A nanobody against Clostridium FliW, edit by edit

The target is the flagellar assembly factor FliW from Clostridium: MKVTFKKGLPGLDEYKDYEIQEIEGGEEFKLLQCNEKKELGLVIISPFQVEKEYEIKITDEIIKNLSITSPEDVLVYSTVTLNSDPKKITANLRAPILINVHTGLAEQLITENEKYKIKHPIFKG

The starting binder is a nanobody: ELQLVESGGGLVQAGGSLTVSCAASGFISDINLMGWSRQAPGKERELVAAIMSLGLKLYADTVKGRFTISRDNAKNTLYLQMNSLKPEDTAMYYCAAVKQPISAILTDLFDYWGQGTQVTVSG

In silico complex, binder last:
Amino acid sequence: MKVTFKKGLPGLDEYKDYEIQEIEGGEEFKLLQCNEKKELGLVIISPFQVEKEYEIKITDEIIKNLSITSPEDVLVYSTVTLNSDPKKITANLRAPILINVHTGLAEQLITENEKYKIKHPIFKG
Amino acid sequence: ELQLVESGGGLVQAGGSLTVSCAASGFISDINLMGWSRQAPGKERELVAAIMSLGLKLYADTVKGRFTISRDNAKNTLYLQMNSLKPEDTAMYYCAAVKQPISAILTDLFDYWGQGTQVTVSG
């Protein structure tokens, strides 16, 4: 699936065009592959698979920026920080990536909900 | 200091198979990302395959379905099984690793590199 970040990702502002790809060995994980720099990829996971009760408030600005017309148009992903110890693998639940599946437009936002952390464990210890 | 030494390269006919190996001087179970990159003459280095924690595996589209990455933690060895080889697979194959936690897969982030092993596929 092609994905375009009009504003880029924070810290990677110059790269806008990505593609979501499958990763062998874990169907819940995907690769967000940069098309402009082939060596750049981010491992992503649905935050709803990490935190069943995950909540996200989509502002009017985000709805406008991503041309969202319906809630079912939106995919949500969190970036993953890998660790050799599975208990230390984390997802960034504080800064989800929202994607409109019809336009391919995407944006990473900072949630205001303080209970969600940048280094949220994926697996219980 | 982690050292990586590749072996198993050689000359093989198109359609053939070859396994290259990478021996590590430390425990590979402590490594967050290991992978194989290749560089053909006159071309840029490209990531061929990577293996991550949890056994997650990534392959370049050009090798998907033909190559298999694996590791044996007891032997501290990373493998690349290459099947259905084509002349365009001819390259120097490098083992690489990242020990630190990572949030992105970038070849520039690999901390450790082997010296490479040559694979030549004749047509």

The site is a stretch of FliW strands and their flanking loops. The nanobody's CDR2 loop lies against target Ile23, Phe29 and Leu31, CDR3 makes backbone hydrogen bonds with target Gly41 and Leu82, and CDR1 meets target Asn83 and Ser84. Numbering runs sequentially along each chain and follows no antibody scheme. All structures and outcomes here are computed predictions, not measurements. Each mutant is built on, and compared with, the best design so far, the baseline.

The first mutant is Ala104Ile + Leu106Thr, in CDR3. Ala104 only grazes target Leu40, Gly41 and Leu42, while Leu106 rests on target Glu39 and Leu40. Predicted binding improves, and this becomes the baseline. Ile104 settles against target Leu12, Leu40 and Leu42, and covering those leucines probably outweighs the packing that Thr106 gives up.

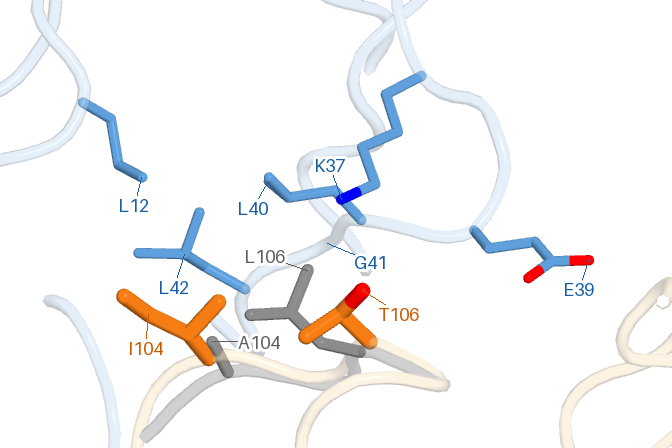
Ala104Ile + Leu106Thr, with old side chains gray, new ones orange, and target residues including Leu12, Glu39, Leu40 and Leu42 blue. Here and below, any dashes link polar atoms that lie close in one sampled model; the text goes by what most predictions agree on, which may be fewer bonds.

In Asn32Ser + Ser103Pro + Thr106Pro, the outgoing asparagine hydrogen-bonds to the backbone of target Leu82 and Asn83, the serine meets target Thr81, and the threonine brushes target Glu39. The modelled complex seems far more loosely bound. No reliable pose emerges, so I can only suspect that the prolines distort CDR3.

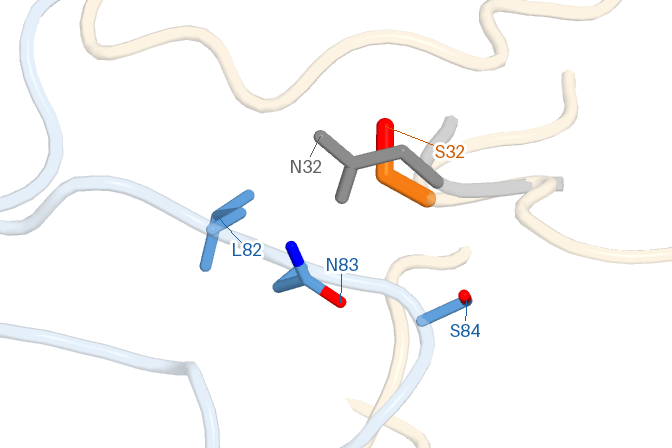
Asn32Ser beside target Leu82, Asn83 and Ser84.

Leu56Phe + Thr107Val replaces a CDR2 leucine lying on target Ile23, Gly25 and Phe29, and a CDR3 threonine on target Glu39. Predicted affinity is reduced. Both new residues keep those partners, and Phe56 adds target Gly26. Binder Leu58 loses target Ile23, so the ring may crowd its neighbour.

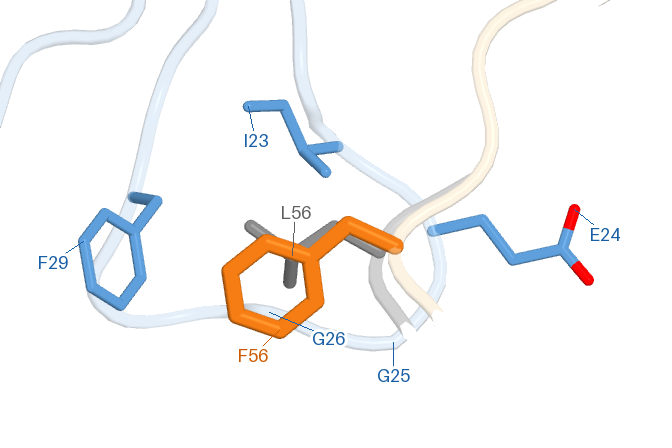
Leu56Phe with target Ile23, Gly25, Gly26 and Phe29.

Ile104Asn + Thr107Ser alters the contacts with the target's leucine patch and Glu39, respectively. Binding is predicted to worsen. Ser107 still meets Glu39, but Asn104 retains only target Leu40, and a polar amide is probably a poor match for so greasy a surface.

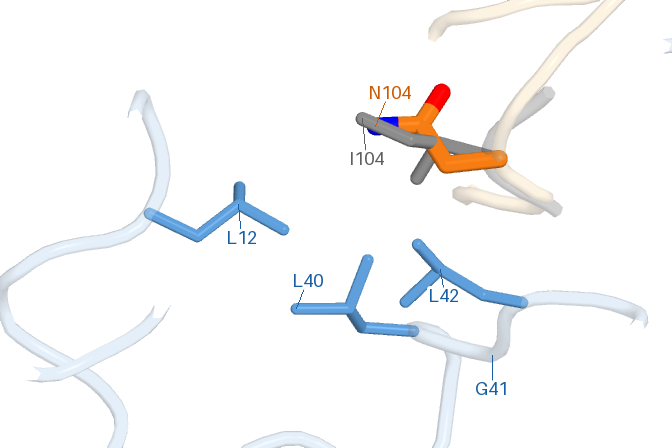
Ile104Asn with target Leu12, Leu40 and Leu42.

Next is Pro101Trp + Asp108Lys, in CDR3. Pro101 skims target Thr81 to Asn83, and Asp108 forms a salt bridge with target Lys37. The computed complex looks far looser, with no dependable pose. Charge repulsion or a bulky ring in place of proline could each be responsible.

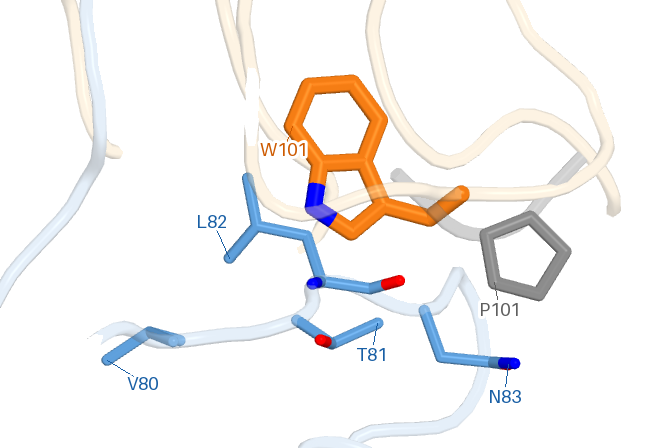
Pro101Trp near target Val80, Thr81, Leu82 and Asn83.

Ile31Leu + Leu54Gly changes a CDR1 residue just reaching target Ser84 and a CDR2 leucine nestled among target Phe29, Pro86, Ile89 and Phe123. Expected affinity falls. Leu31 remains marginal and Gly54 makes no lasting contact, so the vacated hydrophobic patch is the likelier cause.

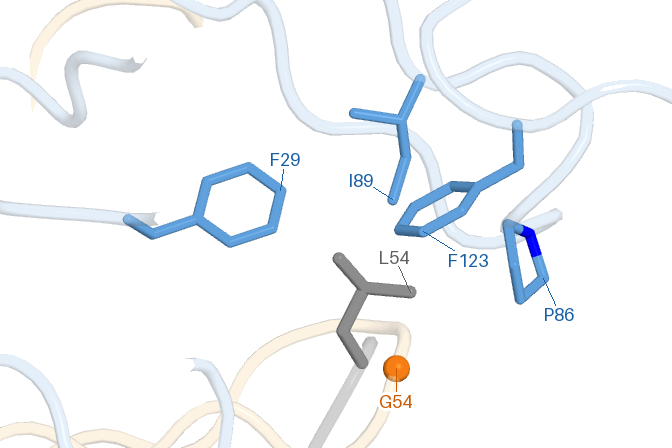
Leu54Gly with target Phe29, Pro86, Ile89 and Phe123.

In Leu58Thr + Thr107Leu, the old CDR2 leucine touches target Ile23 and Leu31, and the old threonine target Glu39. Modelled binding improves, and both edits join the baseline. Thr58 keeps the same partners, while Leu107 lies against Glu39 and hydrogen-bonds to it through its own backbone. Binder Thr106 also bonds to Glu39, binder Lys64 bonds to target Gln21, and binder Ile105 reaches target Leu82. The pair may let the whole nanobody seat more snugly.

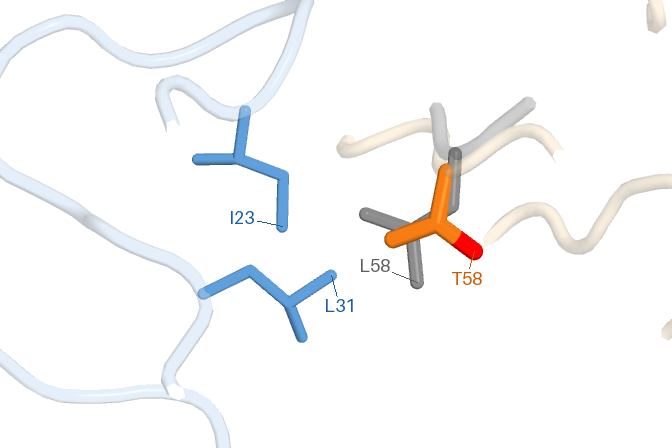
Leu58Thr beside target Ile23 and Leu31.

Met52Leu + Val98Thr involves a CDR2 methionine on target Leu82 and a CDR3 valine without a steady partner. The predicted complex seems more loosely bound. Leu52 still touches Leu82, Thr98 stays clear, and binder Asn32 shifts its hydrogen bonds to target Ser84. These contacts offer no clear explanation.

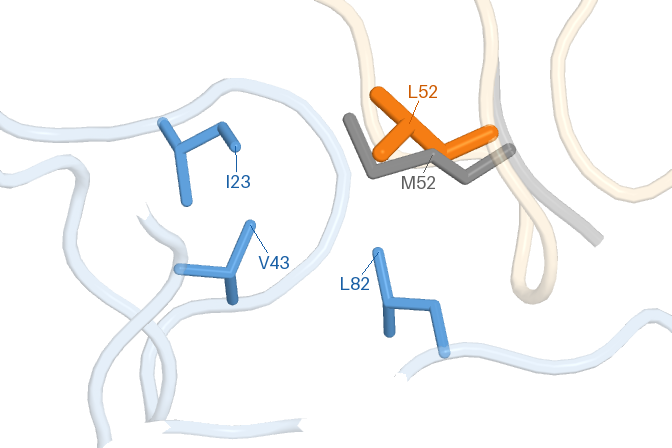
Met52Leu with target Ile23, Val43 and Leu82.

Met52Phe + Ser103Asn changes that methionine again, along with a serine now only skirting target Thr81 and its surroundings. Computed affinity drops. Phe52 adds target Val43 and Asn103 leans on Thr81, but binder Thr106 and Leu107 lose their hydrogen bonds to target Glu39. Perhaps the extra bulk displaces CDR3.

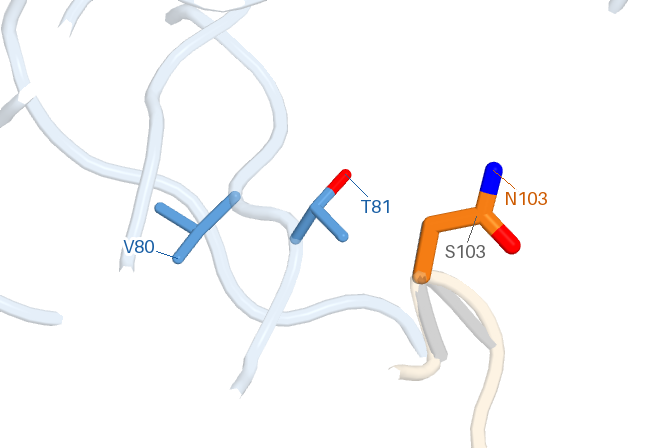
Ser103Asn beside target Val80 and Thr81.

In Ser29Tyr + Leu107Arg, the CDR1 serine grazes target Ser84 and the leucine holds target Glu39. Predicted binding worsens. Tyr29 finds no stable partner, and Arg107 touches Glu39 without forming a salt bridge, while binder Thr106 loses its bond there. An opposite charge nearby is apparently not enough.

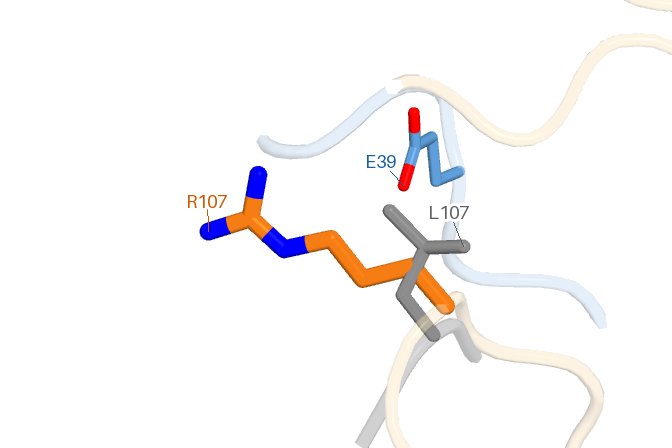
Leu107Arg beside target Glu39.

Asp30Pro + Ser103Thr replaces light contacts with target Ser84 and around target Thr81, respectively. The modelled complex seems much more loosely bound. Thr103 gains a hydrogen bond to Thr81, Pro30 stays peripheral, and binder Asn32 trades target Leu82 and Asn83 for Ser84 in its bonding. Proline may strain CDR1, but the contacts hardly explain so large a loss.

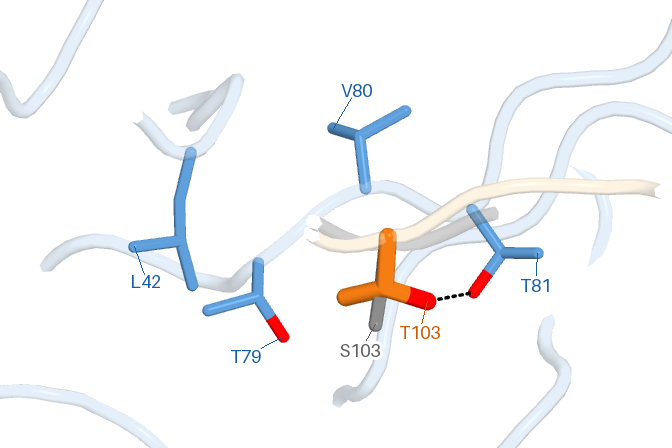
Ser103Thr with target Leu42, Thr79, Val80 and Thr81.

In Asn32Thr + Lys57Tyr, the asparagine bonds to the backbone of target Leu82 and Asn83, and the CDR2 lysine holds target Glu24 by a backbone bond and a salt bridge. Predicted affinity is sharply reduced. Thr32 bonds to target Ser84 instead, and Tyr57 keeps the backbone bond but cannot pair charges. The lost salt bridge plausibly contributes, as may the loss of CDR3's hydrogen bonds to target Glu39.

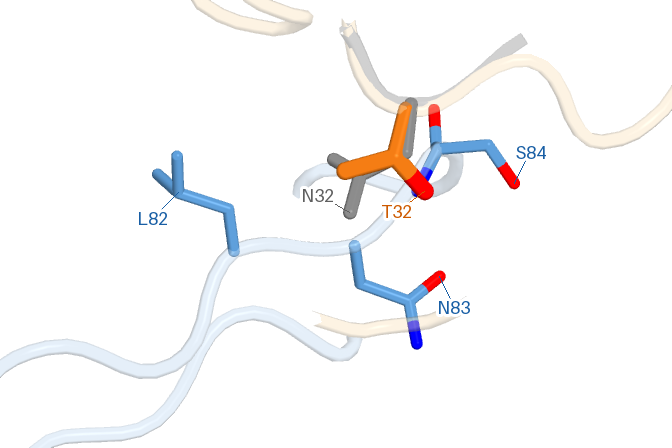
Asn32Thr beside target Leu82, Asn83 and Ser84.

Ser103Leu + Thr106Pro replaces the serine near target Thr81 and the threonine bonded to target Glu39. Computed binding worsens greatly. Leu103 reaches target Leu42, but Pro106 scarcely meets Glu39. Proline cannot donate a hydrogen bond and may also bend the loop unfavorably.

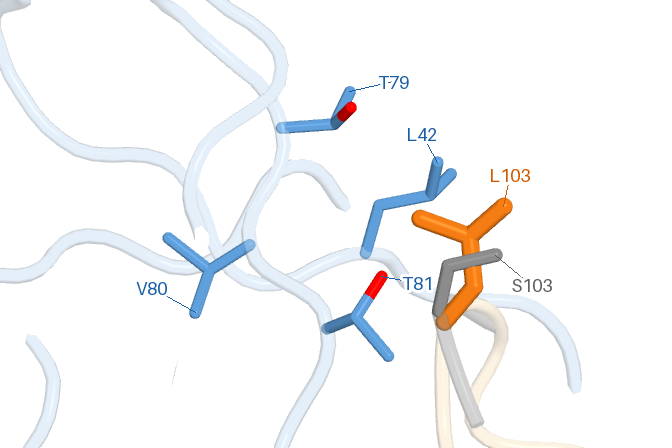
Ser103Leu with target Leu42, Thr79, Val80 and Thr81.

Ile104Pro + Leu107Thr changes the residues on the target's leucine patch and Glu39. The predicted complex looks far looser. Pro104 misses target Leu12, Thr107 only brushes Glu39, and the hydrogen bonds to that glutamate disappear. CDR3 probably loses its grip in both places.

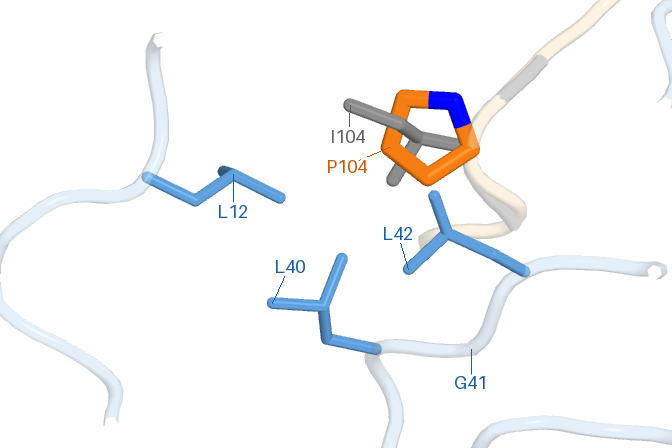
Ile104Pro with target Leu12, Leu40 and Leu42.

In Leu33Ala + Val98Thr + Ile102Val, Leu33 of CDR1 grazes target Leu82, Val98 has no regular partner, and Ile102 meets Leu82 through both side chain and backbone. Expected affinity improves, and all three enter the baseline. Ala33 and Thr98 make no steady contact, and Val102 keeps just the backbone bond. Binder Leu56 now reaches Leu82, so smaller neighbours may let that target loop settle differently. Binder Asn32 also shifts to target Ser84, but losing mutants show that shift too, so it cannot explain the gain alone.

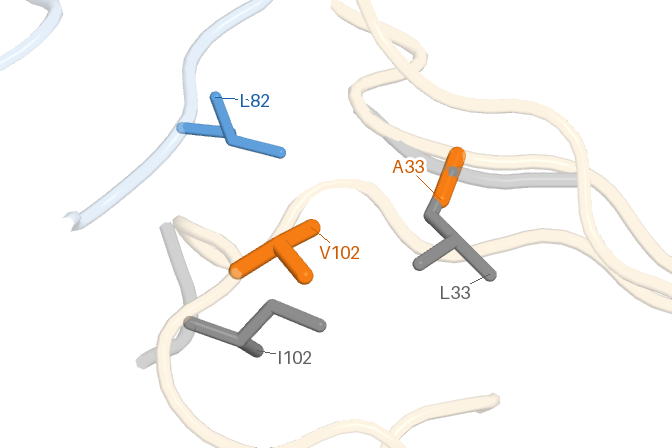
Ile102Val + Leu33Ala around target Leu82.

Pro101Leu + Ile105Ser replaces a proline skimming target Thr81 and Leu82, and an isoleucine that covers target Gly41 and pairs with its backbone. Modelled binding worsens greatly. Leu101 gains contact with target Thr81 and Asn83, but Ser105 keeps only the backbone bond, and binder Ile104 slips off target Leu12. Lost hydrophobic cover and a floppier loop could both matter.

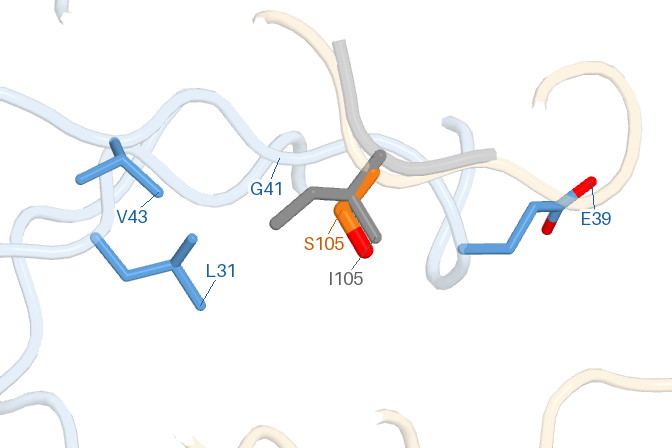
Ile105Ser with target Leu31, Glu39, Gly41 and Val43.

In Gly55Met + Leu107Phe, the CDR2 glycine lightly touches target Glu24 and Gly25, and the leucine rests on target Glu39. The computed complex seems more loosely bound. The contacts are essentially unchanged and do not say why.

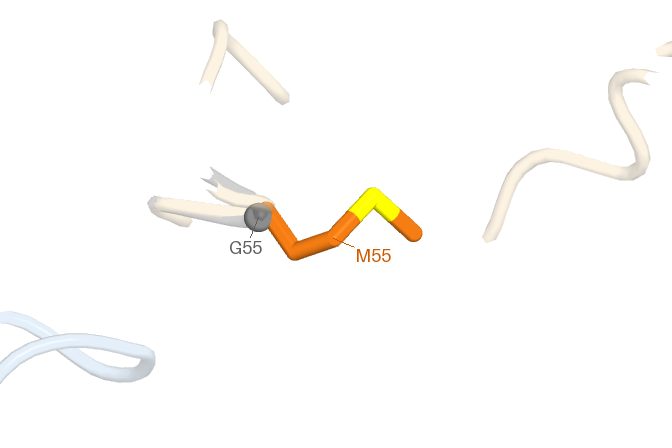
Gly55Met, with no target residue near enough to draw.

The best design carries Leu33Ala + Leu58Thr + Val98Thr + Ile102Val + Ala104Ile + Leu106Thr + Thr107Leu and is predicted to bind far better than the start, with a confidently modelled interface. Its sequence is: ELQLVESGGGLVQAGGSLTVSCAASGFISDINAMGWSRQAPGKERELVAAIMSLGLKTYADTVKGRFTISRDNAKNTLYLQMNSLKPEDTAMYYCAATKQPVSIITLDLFDYWGQGTQVTVSG

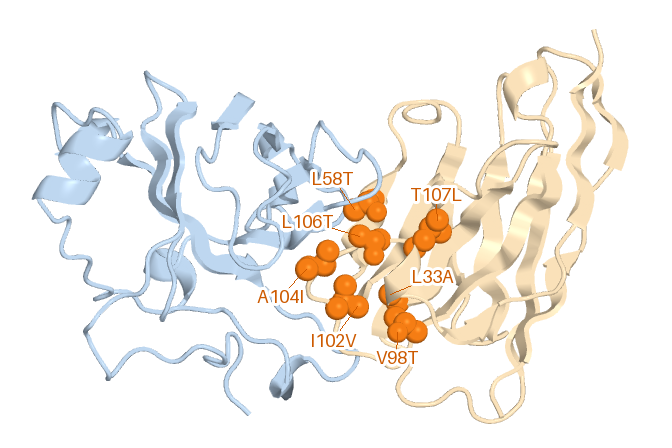
The final complex, with FliW pale blue, the nanobody pale orange, and side chains that differ from the start as orange spheres.

So what does FliW want? The predictions favor aliphatic side chains on its hydrophobic patches: binder Ile104 on target Leu12, Leu40 and Leu42, binder Leu54 on target Phe29, Ile89 and Phe123, and binder Leu56 on target Ile23 and Phe29. They also favor keeping binder Met52 against target Leu82, Ile105 over target Gly41 and Leu107 along target Glu39.

Around these, binder residues 57, 102 and 105 pair with the backbone of target Glu24, Leu82 and Gly41, respectively. The preferred polar side chains are binder Asn32 at target Asn83 and Ser84, a small Ser103 at target Thr81, and Lys57 opposite target Glu24. In the binder's framework, Asp61 pairs with target Lys38 and Lys64 with target Gln21.

The predictions disfavor new prolines in the binding loops, small or polar replacements for the anchors at 54, 104 and 105, and broken salt bridges. Because the edits come in groups, each single-position preference is an inference. Added bulk often makes new contacts without improving predicted binding, and near target Leu82 the favored combination has smaller side chains at binder positions 33 and 102.